The target was a DUF642 domain-containing protein from Streptomyces.

Target sequence: MSQTFSTKPLTKYTVTYSLAANPGGPALKTGRVLVNGQNVQSFSFDSTGKTRANMGYETRQVTFLSLGFTATLAFDSTVSGAFGPVIDDVKVCSCGLL

Starting nanobody, numbered sequentially along the chain: QVQLVESGGGSVQAGGSLRLSCAASGTTSSIYATGWFRQAPGKEREGVAALKRSDGKTYYADSVKGRFTVSLDNAKNTVYLQMNSLKPEDTALYYCAAAVPYYSSDGRTLDFAYWGQGTQVTVSA

Folding the sequences together gives this model.
């Protein structure tokens, strides 16, 4: 999952996202947050006891620095198979940061 | 640790030029990028220009593109900001800053962690 967006140069941004996982497969779901191809955060989610009806979304945050006018934000799975992490409600903000 | 010292500020008439210097010392091999920022009275600090050390790639705010050029002298550990065709609205306190990587088991992030004291640029009409 990848999205490119406009940024102010030399500006720090906070990414806020909701993290869960598809039930099934390994209980521990892992992945990465990438900005312009650089791993800025490795994440994990324990799907034990979760269901499709109650996925147990957790809020996560990470910051990154943009040097230029655009940034490409991507999320990838490091879990083999079809039952990886689920990302939702992605927000990017420079508020309250220098 | 990194220390940064700006110099080269001063007063100039509109249309003139100035060159700012940002001399770096300490653990300068840790610097990912050097940036120039400015702050005019009553305004928020804004990024002006930056240079990424690994490949020399440069970045500019729209307000200064074509007028300002950032460059690096590796031998002197000094980054320059050449400011041409200066306008009264360029009047500000100019800072250089160093972005350094912060490593954790969870990834790498960047932050402008080291700042100079600032050098004043005043452009009269």

All structures and effects described here came from a structure prediction model, and real binding may differ.

Round 1 made four swaps in the starting nanobody: A33→K in CDR1, Y59→F in CDR2, and T109→N and F112→L in CDR3. A33 had rested against target L67, Y59 against target L67 and G68, and F112 against target L10, L65 and L67, while T109 only grazed target V40 and T63. Predicted affinity was much lower, and the starting design remained the parent. The model could not place the variant reliably, so its contacts were unknown. A charge beside a leucine, or a smaller side chain in the hydrophobic cluster, could have been responsible.

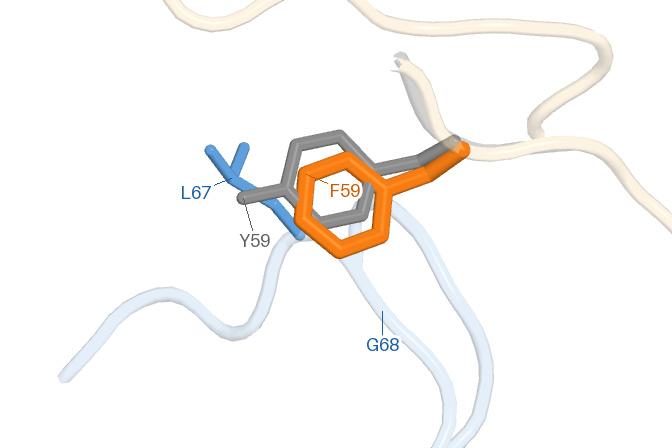
Y59→F near target L67 and G68, overlaid on the parent's pose, with the old side chain gray, the new one orange and target residues blue. Dashes in these pictures mark polar contacts in a single prediction; the text follows the consensus of the predictions, so the two can differ.

Round 2 tried D106→N, R108→L, D111→W and F112→L, all in CDR3. The backbone of D106 had hydrogen-bonded to that of target Q41 and S42, and R108 had paired likewise with target N39 while leaning on Q38. D111 had formed a salt bridge with target K12, and F112 had met the target's leucines. The variant was expected to be a far weaker binder and was dropped. No dependable binding mode emerged. Tryptophan cannot form a salt bridge, but that was only one possible cause.

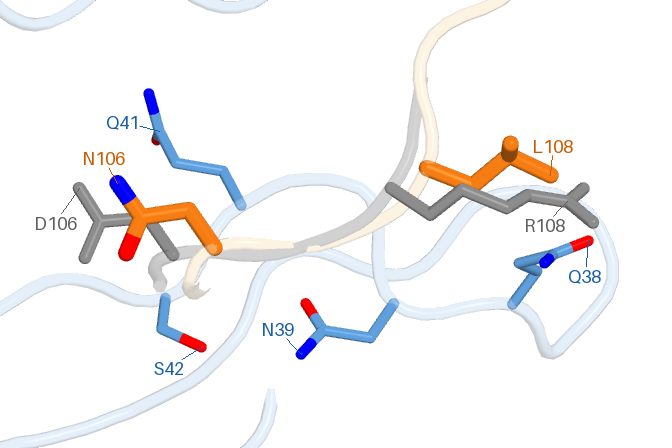
D106→N and R108→L beside target Q38, N39, Q41 and S42.

Round 3 combined Y59→R, D106→E, L110→N and F112→L. Y59 had lain on the target's L67 loop and D106 along its strand at Q41 and S42, while L110 and F112 shared target L65. The set was predicted to be strongly deleterious, and the parent stayed. The pose was uncertain, though placing arginine and asparagine against leucines plausibly gave up hydrophobic contact.

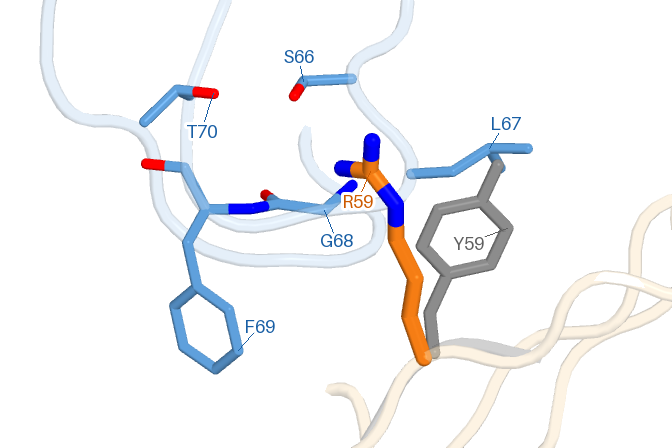
Y59→R beside target residues S66 to T70, overlaid on the parent's pose.

In round 4 the swaps were D106→S, T109→M, L110→M and D111→Y. The old residues had supplied, respectively, backbone bonds to target Q41 and S42, a light touch on V40 and T63, contact with L65, and the salt bridge to K12. Predicted affinity fell sharply, so none was kept. Without a trustworthy complex, the lost charge pair was a suspect that could not be separated from the other changes.

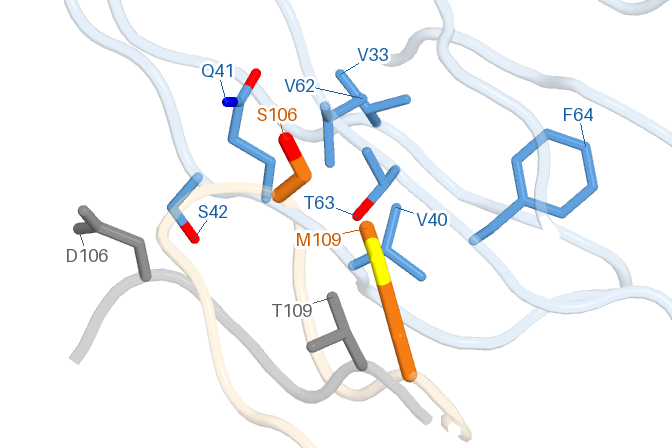
D106→S and T109→M near target V40, Q41, S42 and T63, overlaid on the parent's pose.

Round 5 brought Y59→R, D106→N, R108→N and D111→R. Y59 had touched target L67 and G68, D106 and R108 had followed the target strand from Q38 to S42, and D111 had paired with target K12. A much weaker binder was expected, and the parent was retained. The model found no convincing placement. Arginine at 111 would have faced a lysine, perhaps turning attraction into repulsion.

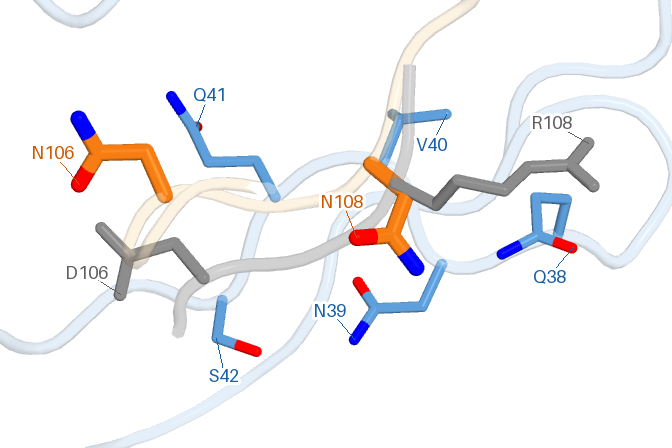
D106→N and R108→N along target Q38 to S42, overlaid on the parent's pose.

Round 6 tested A33→I with the CDR3 swaps A99→V, D106→P and T109→N. A33 had contacted target L67 and D106 the backbone of target Q41 and S42; A99 had just reached target L65, and T109 target V40 and T63. These swaps were predicted to be highly deleterious and were discarded. The binding mode was unresolved. Proline lacks an amide hydrogen and restricts the backbone, which may have disturbed the pairing with the target strand.

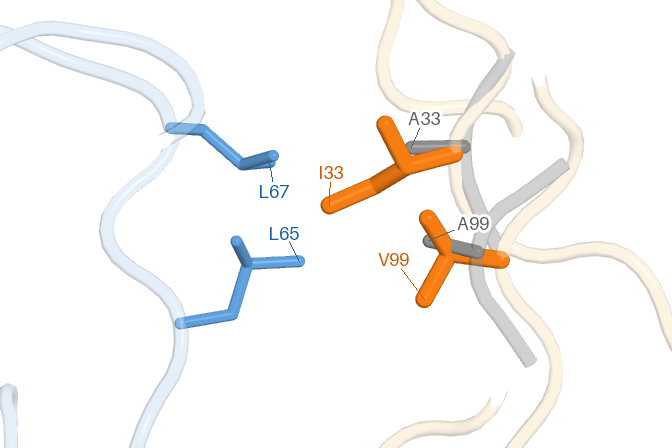
A33→I and A99→V near target L65 and L67, overlaid on the parent's pose.

Round 7 introduced Y32→F in CDR1, along with G107→L, L110→I and D111→E. Y32 had sat against target L67, G107 had skimmed target N39 and V40, L110 had met target L65, and D111 had paired with target K12. Predicted affinity was lower, leaving the parent in place. There was no reliable pose to inspect. Three swaps were conservative, whereas leucine added bulk and stiffness where glycine ran close to the target strand, a possible source of strain.

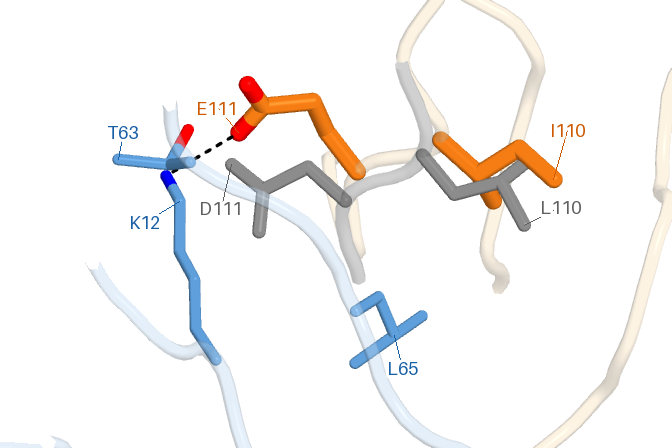
D111→E and L110→I near target K12, T63 and L65.

Round 8 changed only A33→L, where the alanine methyl had touched target L67. The variant was expected to be a much weaker binder and was set aside. The model could not settle on a complex. Leucine suits a hydrophobic neighbor chemically, so the likelier trouble was fitting its bulk into this parent's interface.

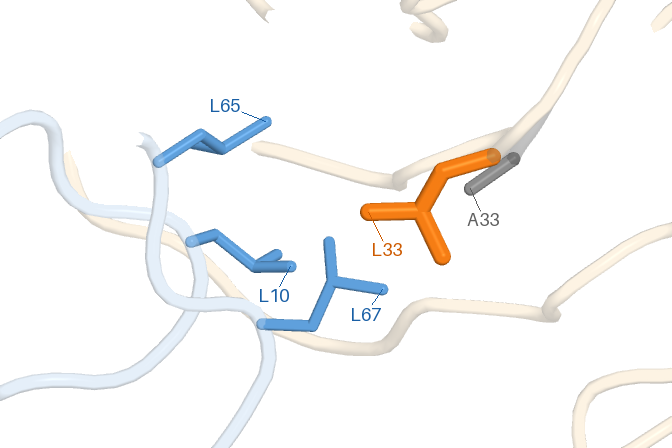
A33→L near target L10, L65 and L67, overlaid on the parent's pose.

Round 9 applied Y59→F, T109→G, L110→F and D111→N. Y59 had covered target L67 and G68, while the three CDR3 residues had brushed target V40 and T63, rested on L65 and bridged to K12, respectively. Predicted affinity dropped steeply, and the parent stood. With the placement in doubt, the neutralized charge, the looser backbone and the larger ring at 110 were all candidate causes.

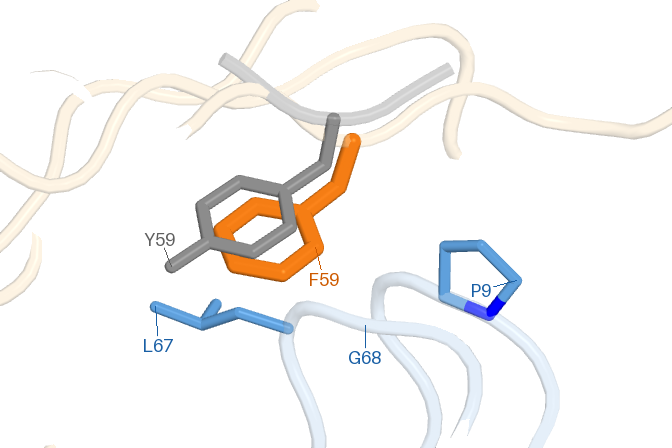
Y59→F beside target P9, L67 and G68.

Round 10 made the single swap R108→N. The arginine had lain against target Q38 while its backbone bonded to target N39. This was predicted to be deleterious and was not adopted. No firm pose resulted. Asparagine can make the same backbone bonds but has less reach, so this parent may have drawn some support from the Q38 contact.

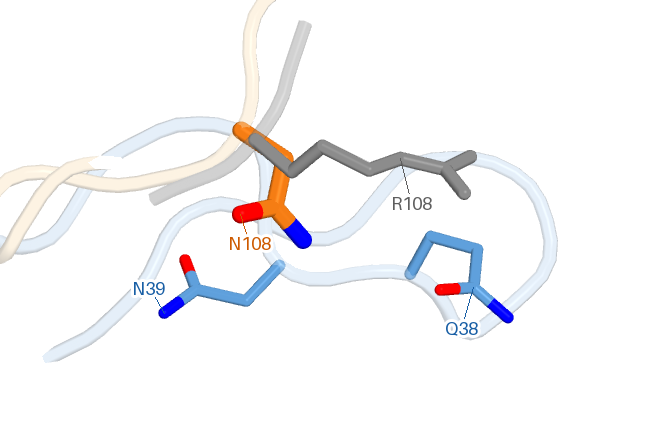
R108→N beside target Q38 and N39.

Round 11 grouped Y59→P, T109→K, L110→F and F112→V. Y59, L110 and F112 had between them covered target L10, L65, L67 and G68, and T109 had been at the edge of target V40 and T63. The expectation was a far weaker binder, so the parent continued. The complex was poorly defined. Proline might have distorted the nanobody's backbone, and valine might have been too short to span the leucines.

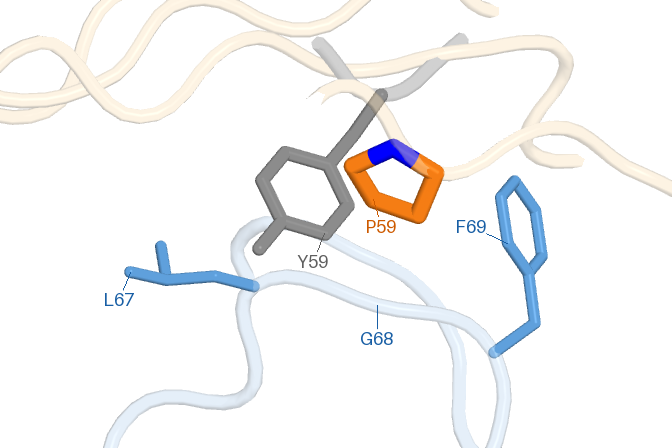
Y59→P beside target L67, G68 and F69.

Round 12 tried D106→H alone, at the residue whose backbone had bonded to target Q41 and S42. The swap was predicted to be neutral, and the parent was kept. H106 retained the backbone bond to target S42, though not to Q41. Because the contact ran through the main chain, the aspartate's charge was probably dispensable.

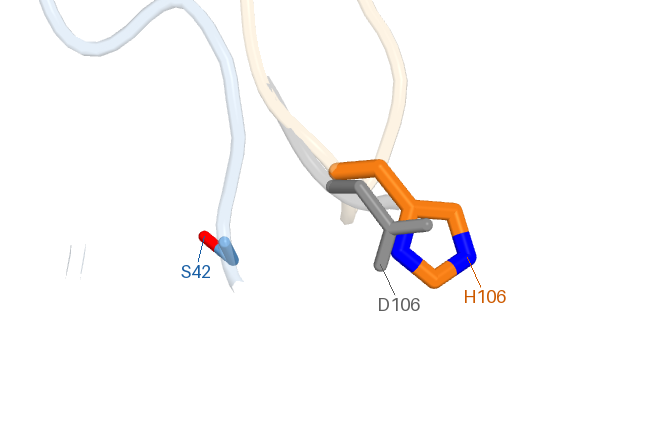
D106→H beside target S42.

Round 13 combined D106→K, R108→T, L110→M and D111→Y. The first two positions had paired with the target strand at N39, Q41 and S42, L110 had touched target L65, and D111 had balanced the charge of target K12. Predicted affinity was far lower, and the variant was abandoned. Its pose was unreliable. It shared the swaps at 110 and 111 with round 4, casting suspicion on that pair without isolating either.

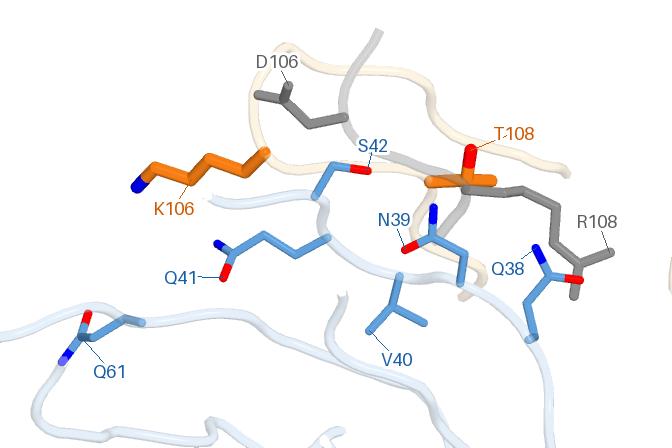
D106→K and R108→T along target Q38 to S42, overlaid on the parent's pose.

Round 14 made A99→S, R108→Y, T109→Y and D111→E. A99 had only slight contact with target L65, as had T109 with target V40 and T63; R108 had engaged target Q38 and N39, and D111 target K12. The combination was predicted to be strongly deleterious, and nothing was carried forward. No clear binding mode was available to explain it. Glutamate preserved the charge at 111, so that charge alone was evidently not enough.

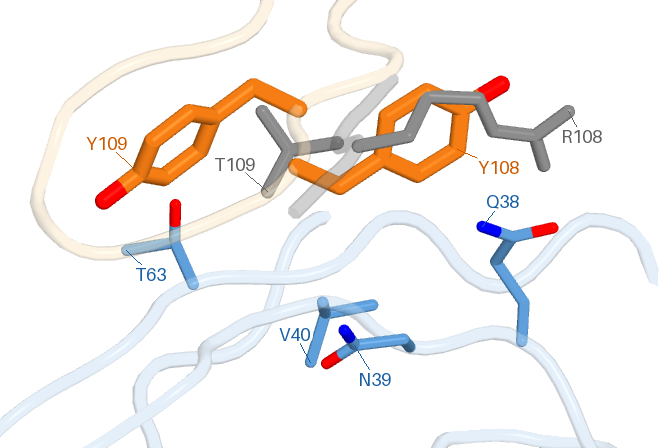
R108→Y and T109→Y near target Q38, N39, V40 and T63, overlaid on the parent's pose.

Round 15 changed only Y59→I, replacing the ring that had lain over target L67 and G68. Predicted affinity was much higher, and this variant became the parent. I59 nestled against target P9, G68 and F69. Elsewhere, binder D106 gained a backbone hydrogen bond to target N39, and binder A33 largely lost contact with target L67. A compact, branched hydrophobic side chain probably fitted between these target loops better than tyrosine, letting the nanobody settle slightly differently.

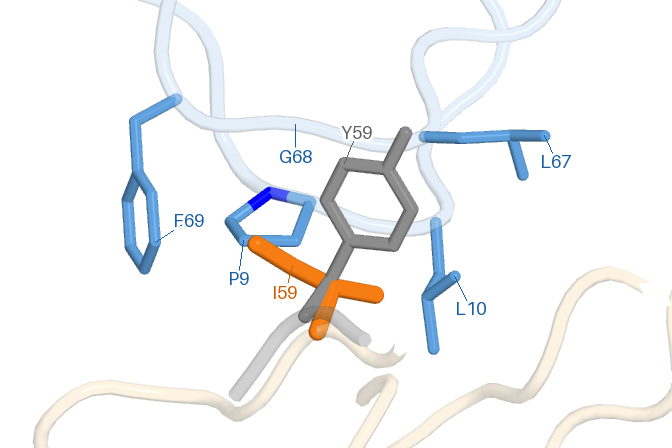
Y59→I among target P9, L10, L67, G68 and F69.

Round 16 added S30→G and A33→L in CDR1, and R108→N and A113→N in CDR3. S30 and A113 had made no lasting target contact, A33 now only grazed target L67, and R108 had touched target Q38 and bonded to N39. The variant was expected to be a stronger binder and took over as parent with all four swaps. L33 pressed against target L67, N108 kept the backbone bond to target N39 without the Q38 contact, and G30 and N113 still had no steady partners. Binder I59 shifted from target P9 and G68 to lie on L10 and L67, while binder Y32 left L67.

A33→L and R108→N had each been predicted to be deleterious alone in the starting design. Isoleucine at 59 may have opened room for L33 and made the Q38 contact less important, but no single swap could be credited with the gain.

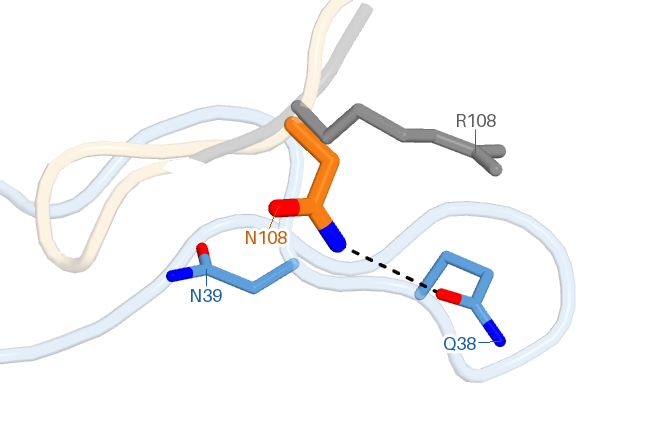
R108→N next to target Q38 and N39.

Round 17 tested I59→V, G107→D, N108→D and L110→M. I59 had contacted target L10 and L67, G107 had skirted target N39 to S42, N108 had bonded to the backbone of target N39, and L110 had met target L65. Predicted affinity was much lower, so the round 16 parent remained. The model gave no secure placement. Valine may have underfilled the hydrophobic site, or the added aspartates next to binder D106 may have strained the loop.

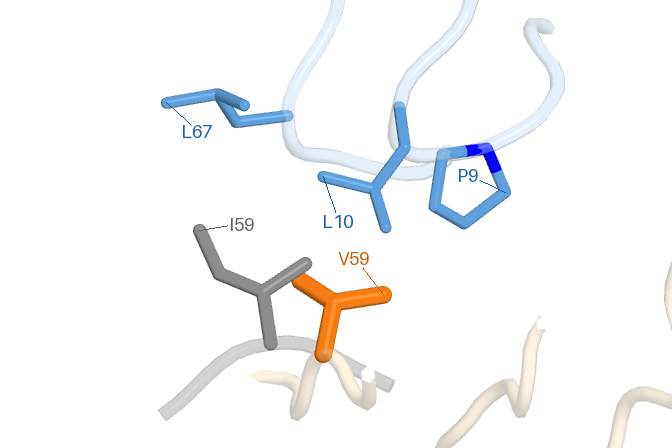
I59→V near target P9, L10 and L67.

Round 18 made one CDR2 swap, A50→L, where the alanine had touched target L10. It was predicted to be severely deleterious and was not kept. The pose became uncertain. Binder F37, I59 and F112 also surrounded target L10, so there was probably little space for a larger side chain.

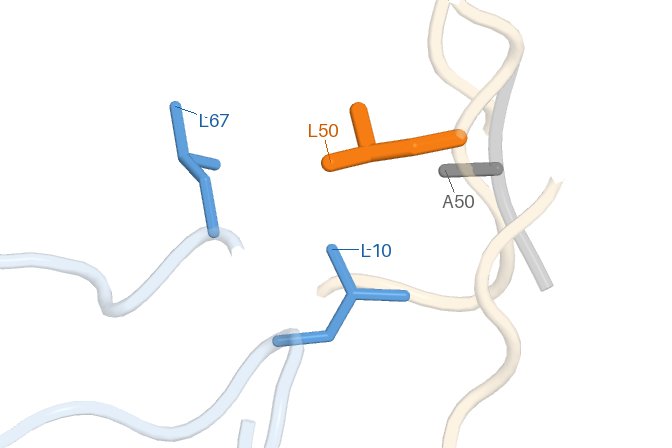
A50→L near target L10 and L67.

Round 19 combined T28→I in CDR1, R53→H and I59→Y in CDR2, and N108→Y in CDR3. T28 and R53 had no persistent target contact, I59 had lain on target L10 and L67, and N108 had bonded to target N39. A weaker binder was expected, and the parent held. Y108 kept that backbone bond and reached target Q38, but Y59 touched L67 without L10. Binder F112 also lost target L10, and framework R45 lost target L98. Poorer coverage of L10 was a plausible cause, in line with the preference for isoleucine in round 15, although the swaps were not separated.

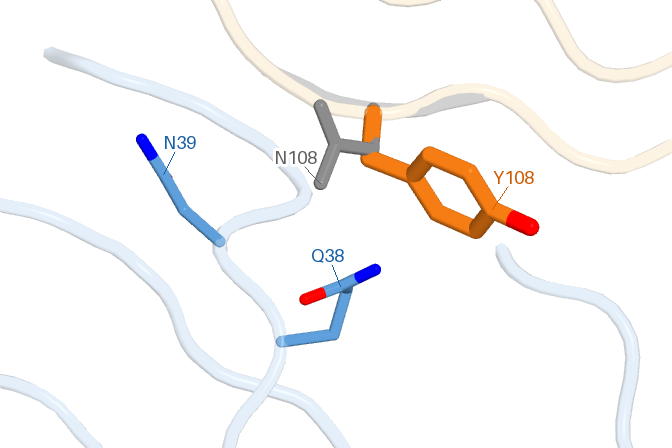
N108→Y beside target Q38 and N39.

The best design overall came from round 16 and carried S30→G, A33→L, Y59→I, R108→N and A113→N. Its predicted affinity was much higher than that of the start, with moderate confidence in the modelled interface.

Final sequence: QVQLVESGGGSVQAGGSLRLSCAASGTTSGIYLTGWFRQAPGKEREGVAALKRSDGKTIYADSVKGRFTVSLDNAKNTVYLQMNSLKPEDTALYYCAAAVPYYSSDGNTLDFNYWGQGTQVTVSA

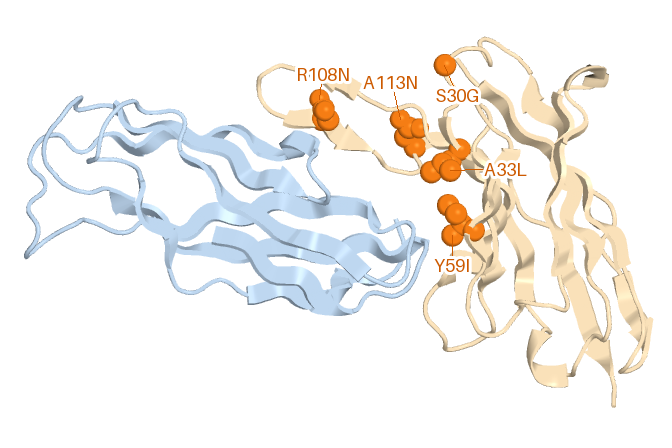
The whole final complex, with the target pale blue, the nanobody pale orange and the side chains that differ from the start as orange spheres.

For this target, the predictions favored close hydrophobic coverage of L10, L65 and L67. Binder F37, A50, I59 and F112 surrounded target L10, binder L110 and F112 covered target L65, and binder L33 and I59 met target L67. At the rim, framework F37, R45 and D62 touched target L97, L98 and F69, respectively. The clearest preferences were a branched aliphatic isoleucine over tyrosine at 59 and a small residue at 50. Leucine at 33 was favored only in the company of I59 and the other round 16 swaps.

The predictions also favored a CDR3 that ran along the target strand, with binder S105 and D106 hydrogen-bonded to target S42 and binder N108 to target N39. These bonds relied on the backbone, and side chains had some latitude: histidine was tolerated at 106, while the effect of asparagine at 108 depended on context. Binder D111 supplied an acidic partner for target K12. Every variant that altered G107, L110, D111 or F112 had lower predicted affinity, but each carried other swaps too, so keeping those residues was a cautious reading. The predictions argued against extra bulk at 50, and more tentatively against charges facing the leucines, proline in the strand-pairing segment and loss of the salt bridge.